Designing a minibinder for a Sporosarcina hydroxyacylglutathione hydrolase

This site on Sporosarcina hydroxyacylglutathione hydrolase poses a problem of mixed chemistry. An exposed strand edge lies among helices and long loops, with hydrophobic side chains close to charged ones. A 63-residue minibinder has to cover this surface while making up for the hydrogen bonds to water that it displaces. All structures and binding outcomes here are computer predictions, with no laboratory measurement behind them.

The target sequence is: MENNLFCGDALFSAGCGRVFTVDYKAQYETLQKFKRLDDAITVYPGHEYTETNLRFAYDMHPENEKISKSLEEVQELRAKGQPTLPTTIGREKEINLFLQVETLEDFIELRNARDAL

The starting binder is: RLIVGTREYPNPPPELLEELKRTFMNPYRPPPAGAYARPGGINEENLSPSLRRRLMDYLRRNQ

Computed backbone of the complex, before any changes:
């Protein structure tokens, strides 16, 4: 049975959308719900932001091999004009820092760091 | 099965699902100055008018 998540601008591959009207809690809780979904669920975000999001993730954690390998793969795809989507919940748990944070406070700090770029 | 935002919908018509997948495998539009989180939504601006109508009919019937 195939399950497909269309998450709009709430979740991107390796990132998440900016918070509308400063409601960080609503965005954080939505992402926590996505994190609890089955790892095999296919994820279709609303935009192709994967490379720029992975560059941010790499800058934050250059030691993370899942992130650095994924950035290399995505760079190769984008250099050929090929899509990086869809992704999966399981893959995002490995590369998406916004799914990995465990408190609202850490989520806000991370989102603000991404927004300052 | 189709999940839109945090809500789950059963038995999507196969052609509807395939068009949605193609649309969001390579979602083409100029990025705004940072995309904003929209709880539970799908990006309607990426949909053709026909696809949008069929999606909204399906969602309405399966609430």

At the start, the binder's first strand pairs with the target backbone from E2 to F6. Its first helix lies over target F6 and Y44, and its loops reach target D9, R18 and H47. Each variant makes replacements in the binder and is compared with the reference, the best design so far.

1. What does F24Y, in the binder's first helix, do? Predicted binding is essentially unchanged, and the reference stays. Tyrosine lies against target F6, Y44 and G46, just as phenylalanine does. The shared aromatic ring probably does the work, with the added hydroxyl bringing no evident benefit.

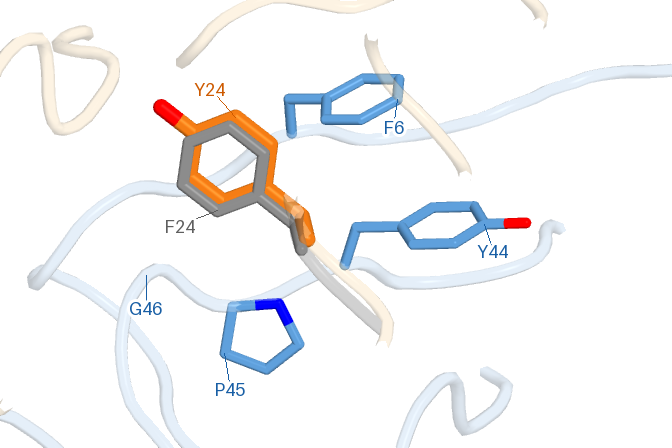
F24Y near target F6, Y44, P45 and G46, with the old side chain in gray, the new one in orange and target residues in blue. The close-ups each come from a single predicted structure, whose polar contacts are dashed; the text goes by what most predictions agree on, which may be fewer bonds.

2. How does the loop replacement R29K fare? It is expected neither to help nor to hurt, so it is not kept. Arginine rests against target H47, whereas lysine keeps the positive charge but only grazes that ring. The contact seems to contribute little at this stage.

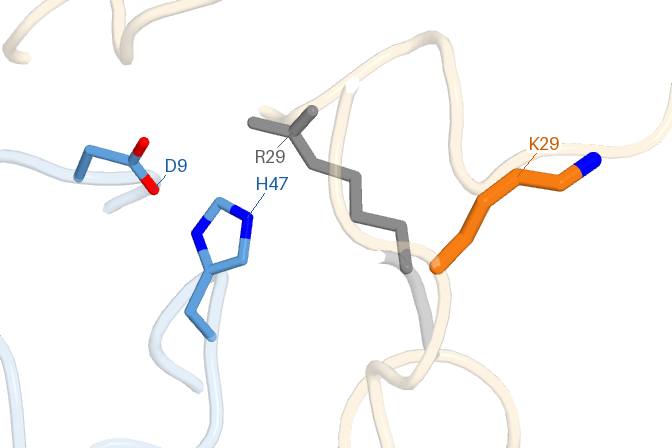
R29K with target D9 and H47.

3. What follows from lengthening a loop amide with N26Q? The variant is predicted to weaken binding and is dropped. Both side chains merely brush target P83, but neighboring binder P27 loses its contacts with target G46, H47 and L85. The cost may therefore come from a shift in the loop.

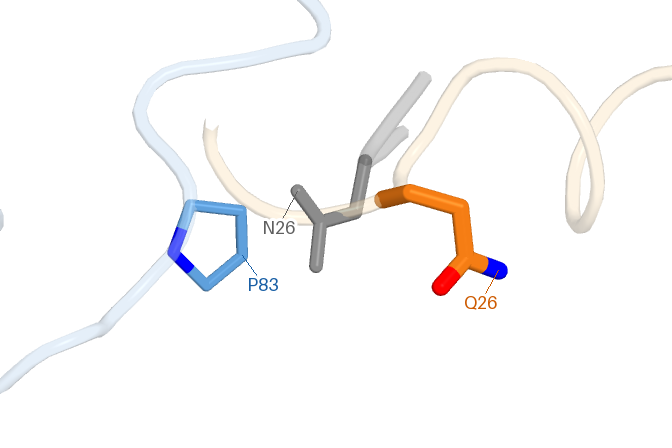
N26Q beside target P83.

4. What happens when G5V and A35L are made together in the binder's loops? They are expected to reduce affinity sharply, and neither is kept. In the reference, binder G5 hydrogen-bonds backbone to backbone with target F6, and binder A35 lightly touches target D9 and R18. The variant cannot be placed reliably on the target. Either larger side chain might cause crowding, but their effects cannot be separated.

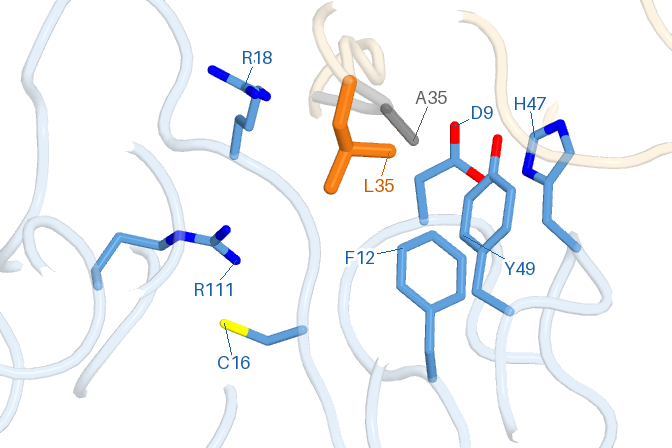
A35L, with the variant overlaid on the earlier design's pose, among target residues including D9, F12, R18, H47 and Y49.

5. How does the first helix respond to F24R? This replacement is expected to hurt, leaving the reference in place. Phenylalanine covers target F6, Y44 and G46, while the arginine variant has no dependable bound arrangement. Since tyrosine is tolerated here, a flexible, charged side chain is probably a poor substitute for a ring on this aromatic patch.

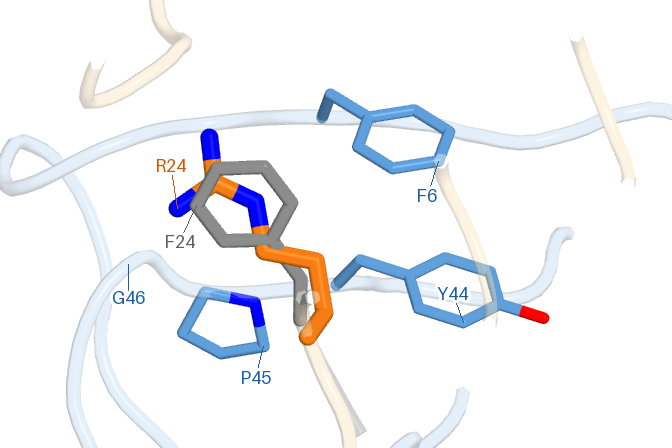
F24R near target F6, Y44, P45 and G46.

6. What comes of pairing I3M, in the first strand, with T6F, in the loop after it? The pair is predicted to strengthen binding and becomes the reference. Methionine preserves the backbone bonds to target N4 and F6 and the contact with L5, while also reaching L37 and I41. Threonine touches only target K33, but phenylalanine spreads across T30, K33 and F34. Both plausibly bury more nonpolar surface, though this variant cannot apportion the credit.

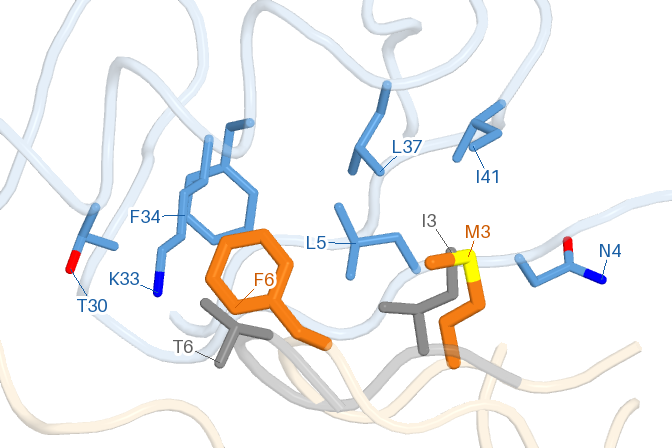
I3M and T6F with target residues including L5, T30, K33, F34, L37 and I41.

7. Where do the binder loop replacements F6M and Y36I lead? Together they are expected to reduce affinity, so both are discarded. Methionine retains target K33 and F34 but loses T30. At position 36, tyrosine lies against target R18, V19 and F20, whereas isoleucine reaches only F20. Each trades a broad ring for less coverage, and either could explain the decline.

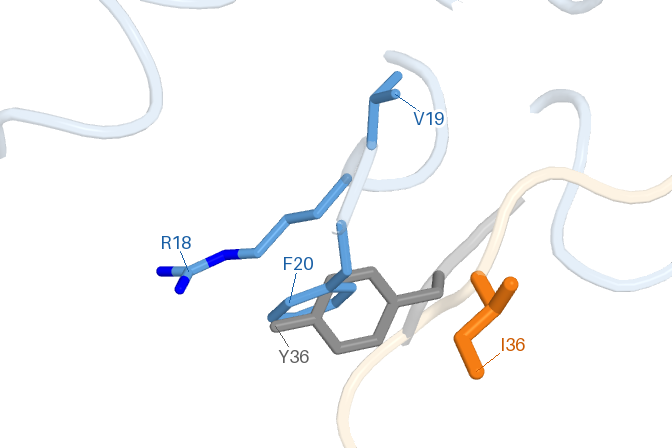
Y36I with target R18, V19 and F20.

8. What is the effect of M25K in the first helix together with A37I in a loop? Binding is predicted to weaken, and the reference holds. Methionine touches target P83 and P86, but lysine keeps only P83. Alanine sits against target G17 and Q27 and bonds to the R18 backbone, while isoleucine makes no lasting contact. Binder A35 also loses its backbone bond to target R18. Branching may dislodge this loop, although the new charge could share the blame.

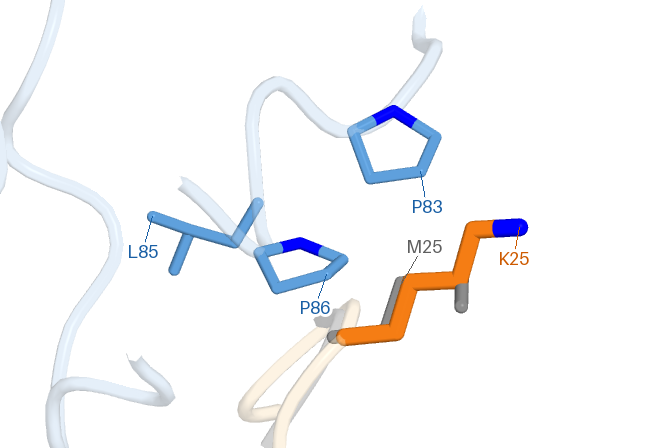
M25K near target P83, L85 and P86.

9. How does the strand replacement M3I perform alongside the loop replacement N43V? The combination is expected to hurt and is set aside. Isoleucine maintains the strand pairing but no longer reaches target L37 and I41. Valine stays against target G8 and G46 and adds H47, yet cannot form asparagine's hydrogen bond to D9. Either loss may matter, despite a new backbone bond between binder G41 and target C7.

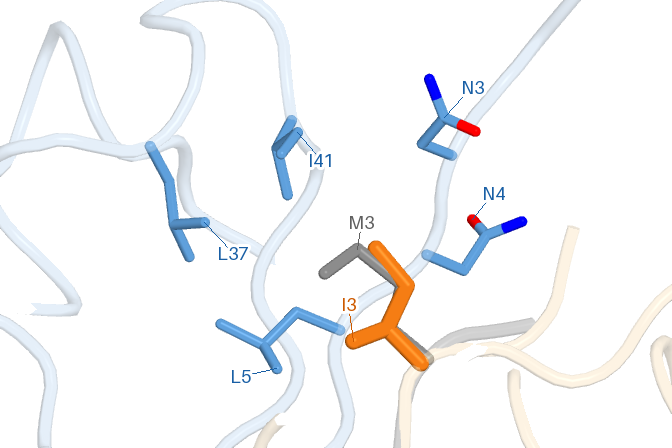
M3I with target N3, N4, L5, L37 and I41.

10. What does L2R do in the binder's first strand? It is predicted to weaken binding greatly and is rejected. Leucine lies against target F6, as do binder L20, F24 and I42. With arginine, no trustworthy complex emerges. A likely reason is that a charge disrupts this hydrophobic cluster.

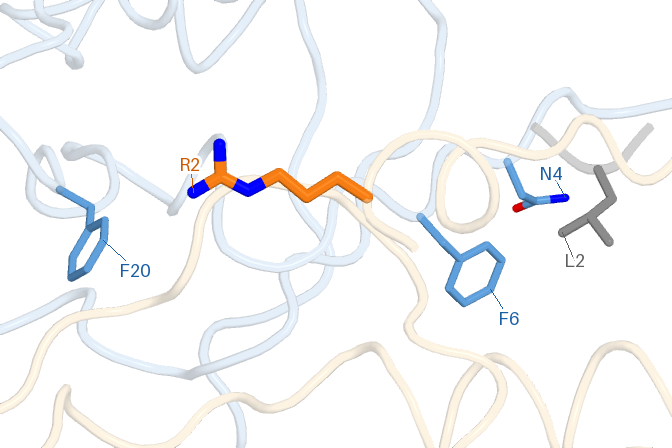
L2R, with the variant overlaid on the earlier design's pose, near target N4, F6 and F20.

11. What difference does P30T make in the loop following the first helix? Expected affinity stays about level, and the reference is retained. Proline touches target H47 and Y49, whereas threonine has no consistent partner. Those proline contacts appear dispensable.

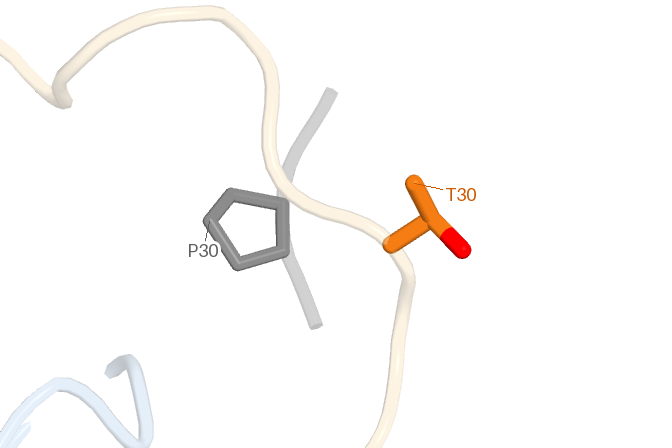
P30T, with the old binder overlaid on the new pose and no target residue close enough to be drawn.

12. How does exchanging a loop amide for a hydrocarbon, N46L, turn out? It is expected to enhance affinity, and the variant becomes the reference. Asparagine hydrogen-bonds to the backbone of target G46, while leucine rests against H47. Binder P27 also leaves target G46 and H47 and gains a backbone bond to R78, and binder M25 trades target P83 for Y44. The gain may reflect both nonpolar packing on the histidine ring and this rearrangement.

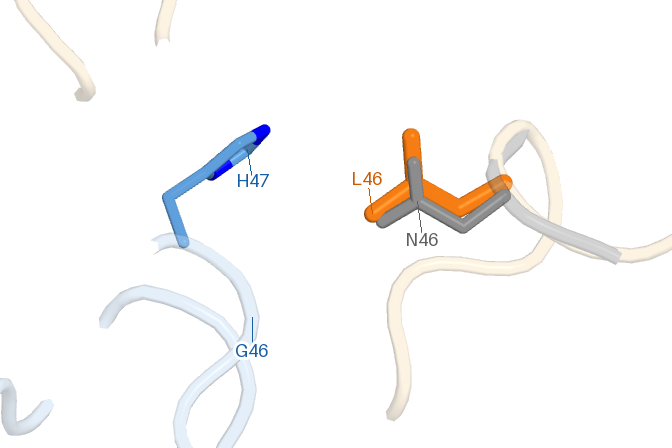
N46L beside target G46 and H47.

13. What results from the loop replacement N43G? It is expected to hurt badly and is not carried forward. Asparagine contacts target G8 and hydrogen-bonds to D9, but glycine scarcely reaches G8. The backbone bond between binder G5 and target F6 disappears too, as does that from binder P27 to target R78. Valine also lacks the D9 bond in variant 9, which fits an anchoring role for the amide, though glycine's flexibility may add to the damage.

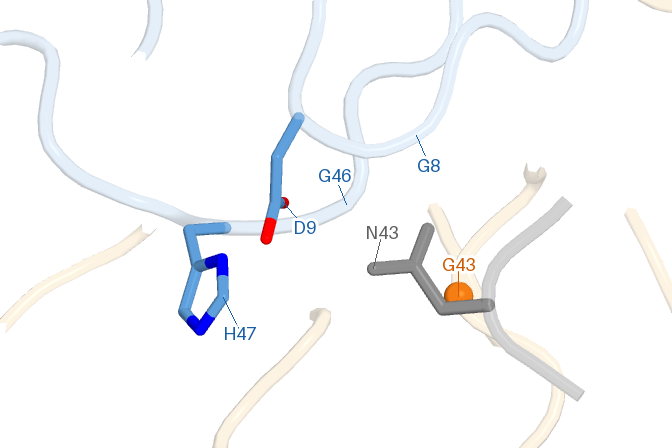
N43G with target G8, D9, G46 and H47.

14. What happens when a loop glycine gains a side chain through G34Q? Binding is predicted to strengthen, making this variant the reference. Glycine only skims target R18 and Y49, whereas glutamine lies against R18. Binder R29 gains a hydrogen bond to target H47, while binder Y28 loses one to the target G81 backbone. A long, neutral side chain plausibly suits the arginine by offering surface without charge repulsion.

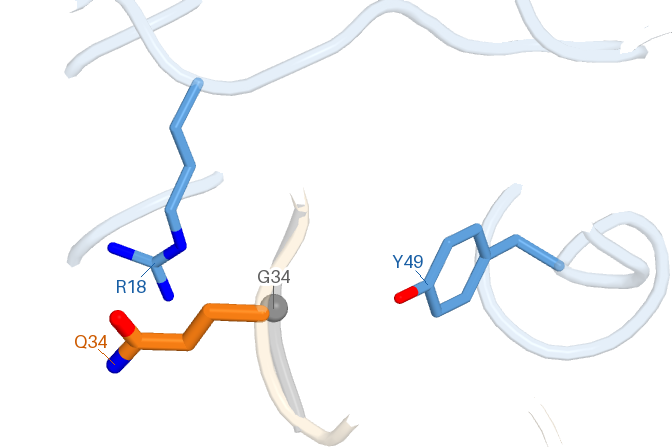
G34Q near target R18 and Y49.

15. What does restoring the binder's original threonine with F6T do? The replacement is expected to reduce affinity, so phenylalanine stays. Contact shrinks from target T30, K33 and F34 to K33 alone, and binder R1 loses a hydrogen bond to target N4. Because binder M3 remains, this variant shows that the ring makes its own predicted contribution, probably by covering the target helix.

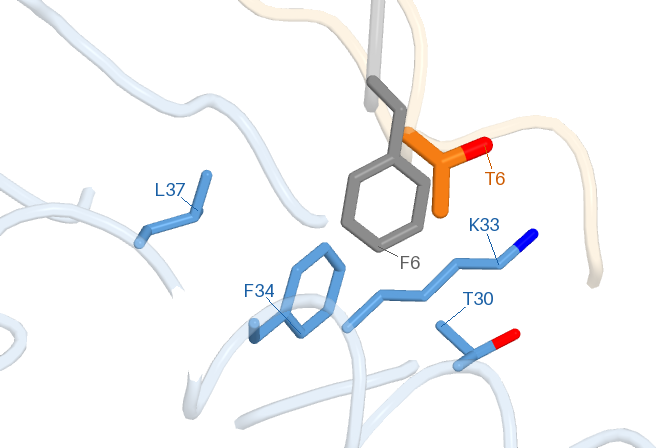
F6T with target T30, K33, F34 and L37.

16. How do F24A in the first helix and Q34N in a loop fare together? They are predicted to weaken binding severely, and neither is adopted. Alanine keeps target Y44 but loses F6 and G46. Asparagine still lies against target R18 and adds a hydrogen bond to it. Binder R29, P31 and L46 all lose interactions with target H47. The missing ring is the likelier cause, given the other variants at position 24, but it is not tested alone here.

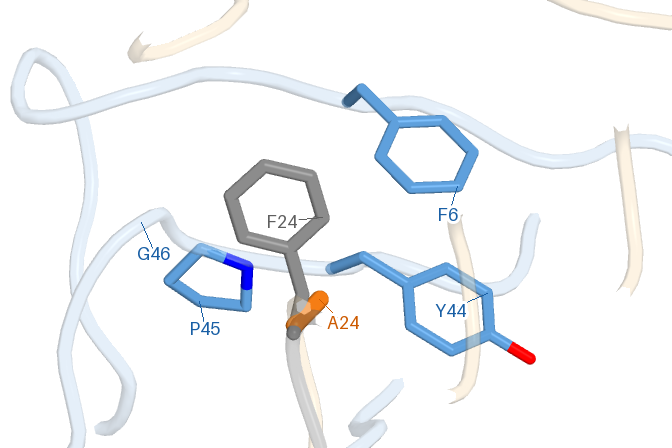
F24A near target F6, Y44, P45 and G46.

The best design overall is variant 14, which carries I3M, T6F, G34Q and N46L. It is predicted to bind far more strongly than the starting binder, with a confidently modelled interface.

Its sequence is: RLMVGFREYPNPPPELLEELKRTFMNPYRPPPAQAYARPGGINEELLSPSLRRRLMDYLRRNQ

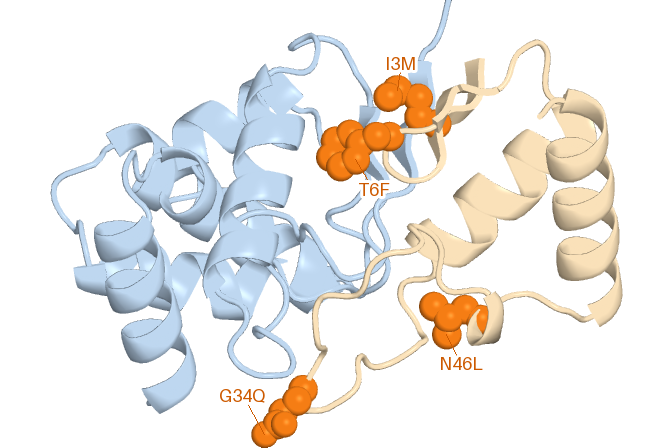
The whole final complex, with the target in pale blue, the binder in pale orange and side chains that differ from the start as orange spheres.

For this target, the predictions favor a binder that pairs with the backbone from target E2 to F6 and surrounds the target F6 ring with nonpolar side chains, notably leucine at binder position 2 and phenylalanine or tyrosine at 24. They favor phenylalanine at binder position 6, against target T30, K33 and F34. Methionine at binder position 3 reaches target L37 and I41, though its separate benefit is unproven.

In the binder's loops, the predictions favor N43 bonded to target D9, leucine at 46 against target H47, and glutamine at 34 against target R18. Binder R29 and P30 each tolerate the one alternative tried. The changes to avoid are arginine at binder position 2 or 24, threonine at 6, glutamine at 26 and glycine at 43. Keeping binder G5, A35 and A37 small, M25 uncharged and Y36 aromatic also looks prudent, although that advice rests only on paired replacements.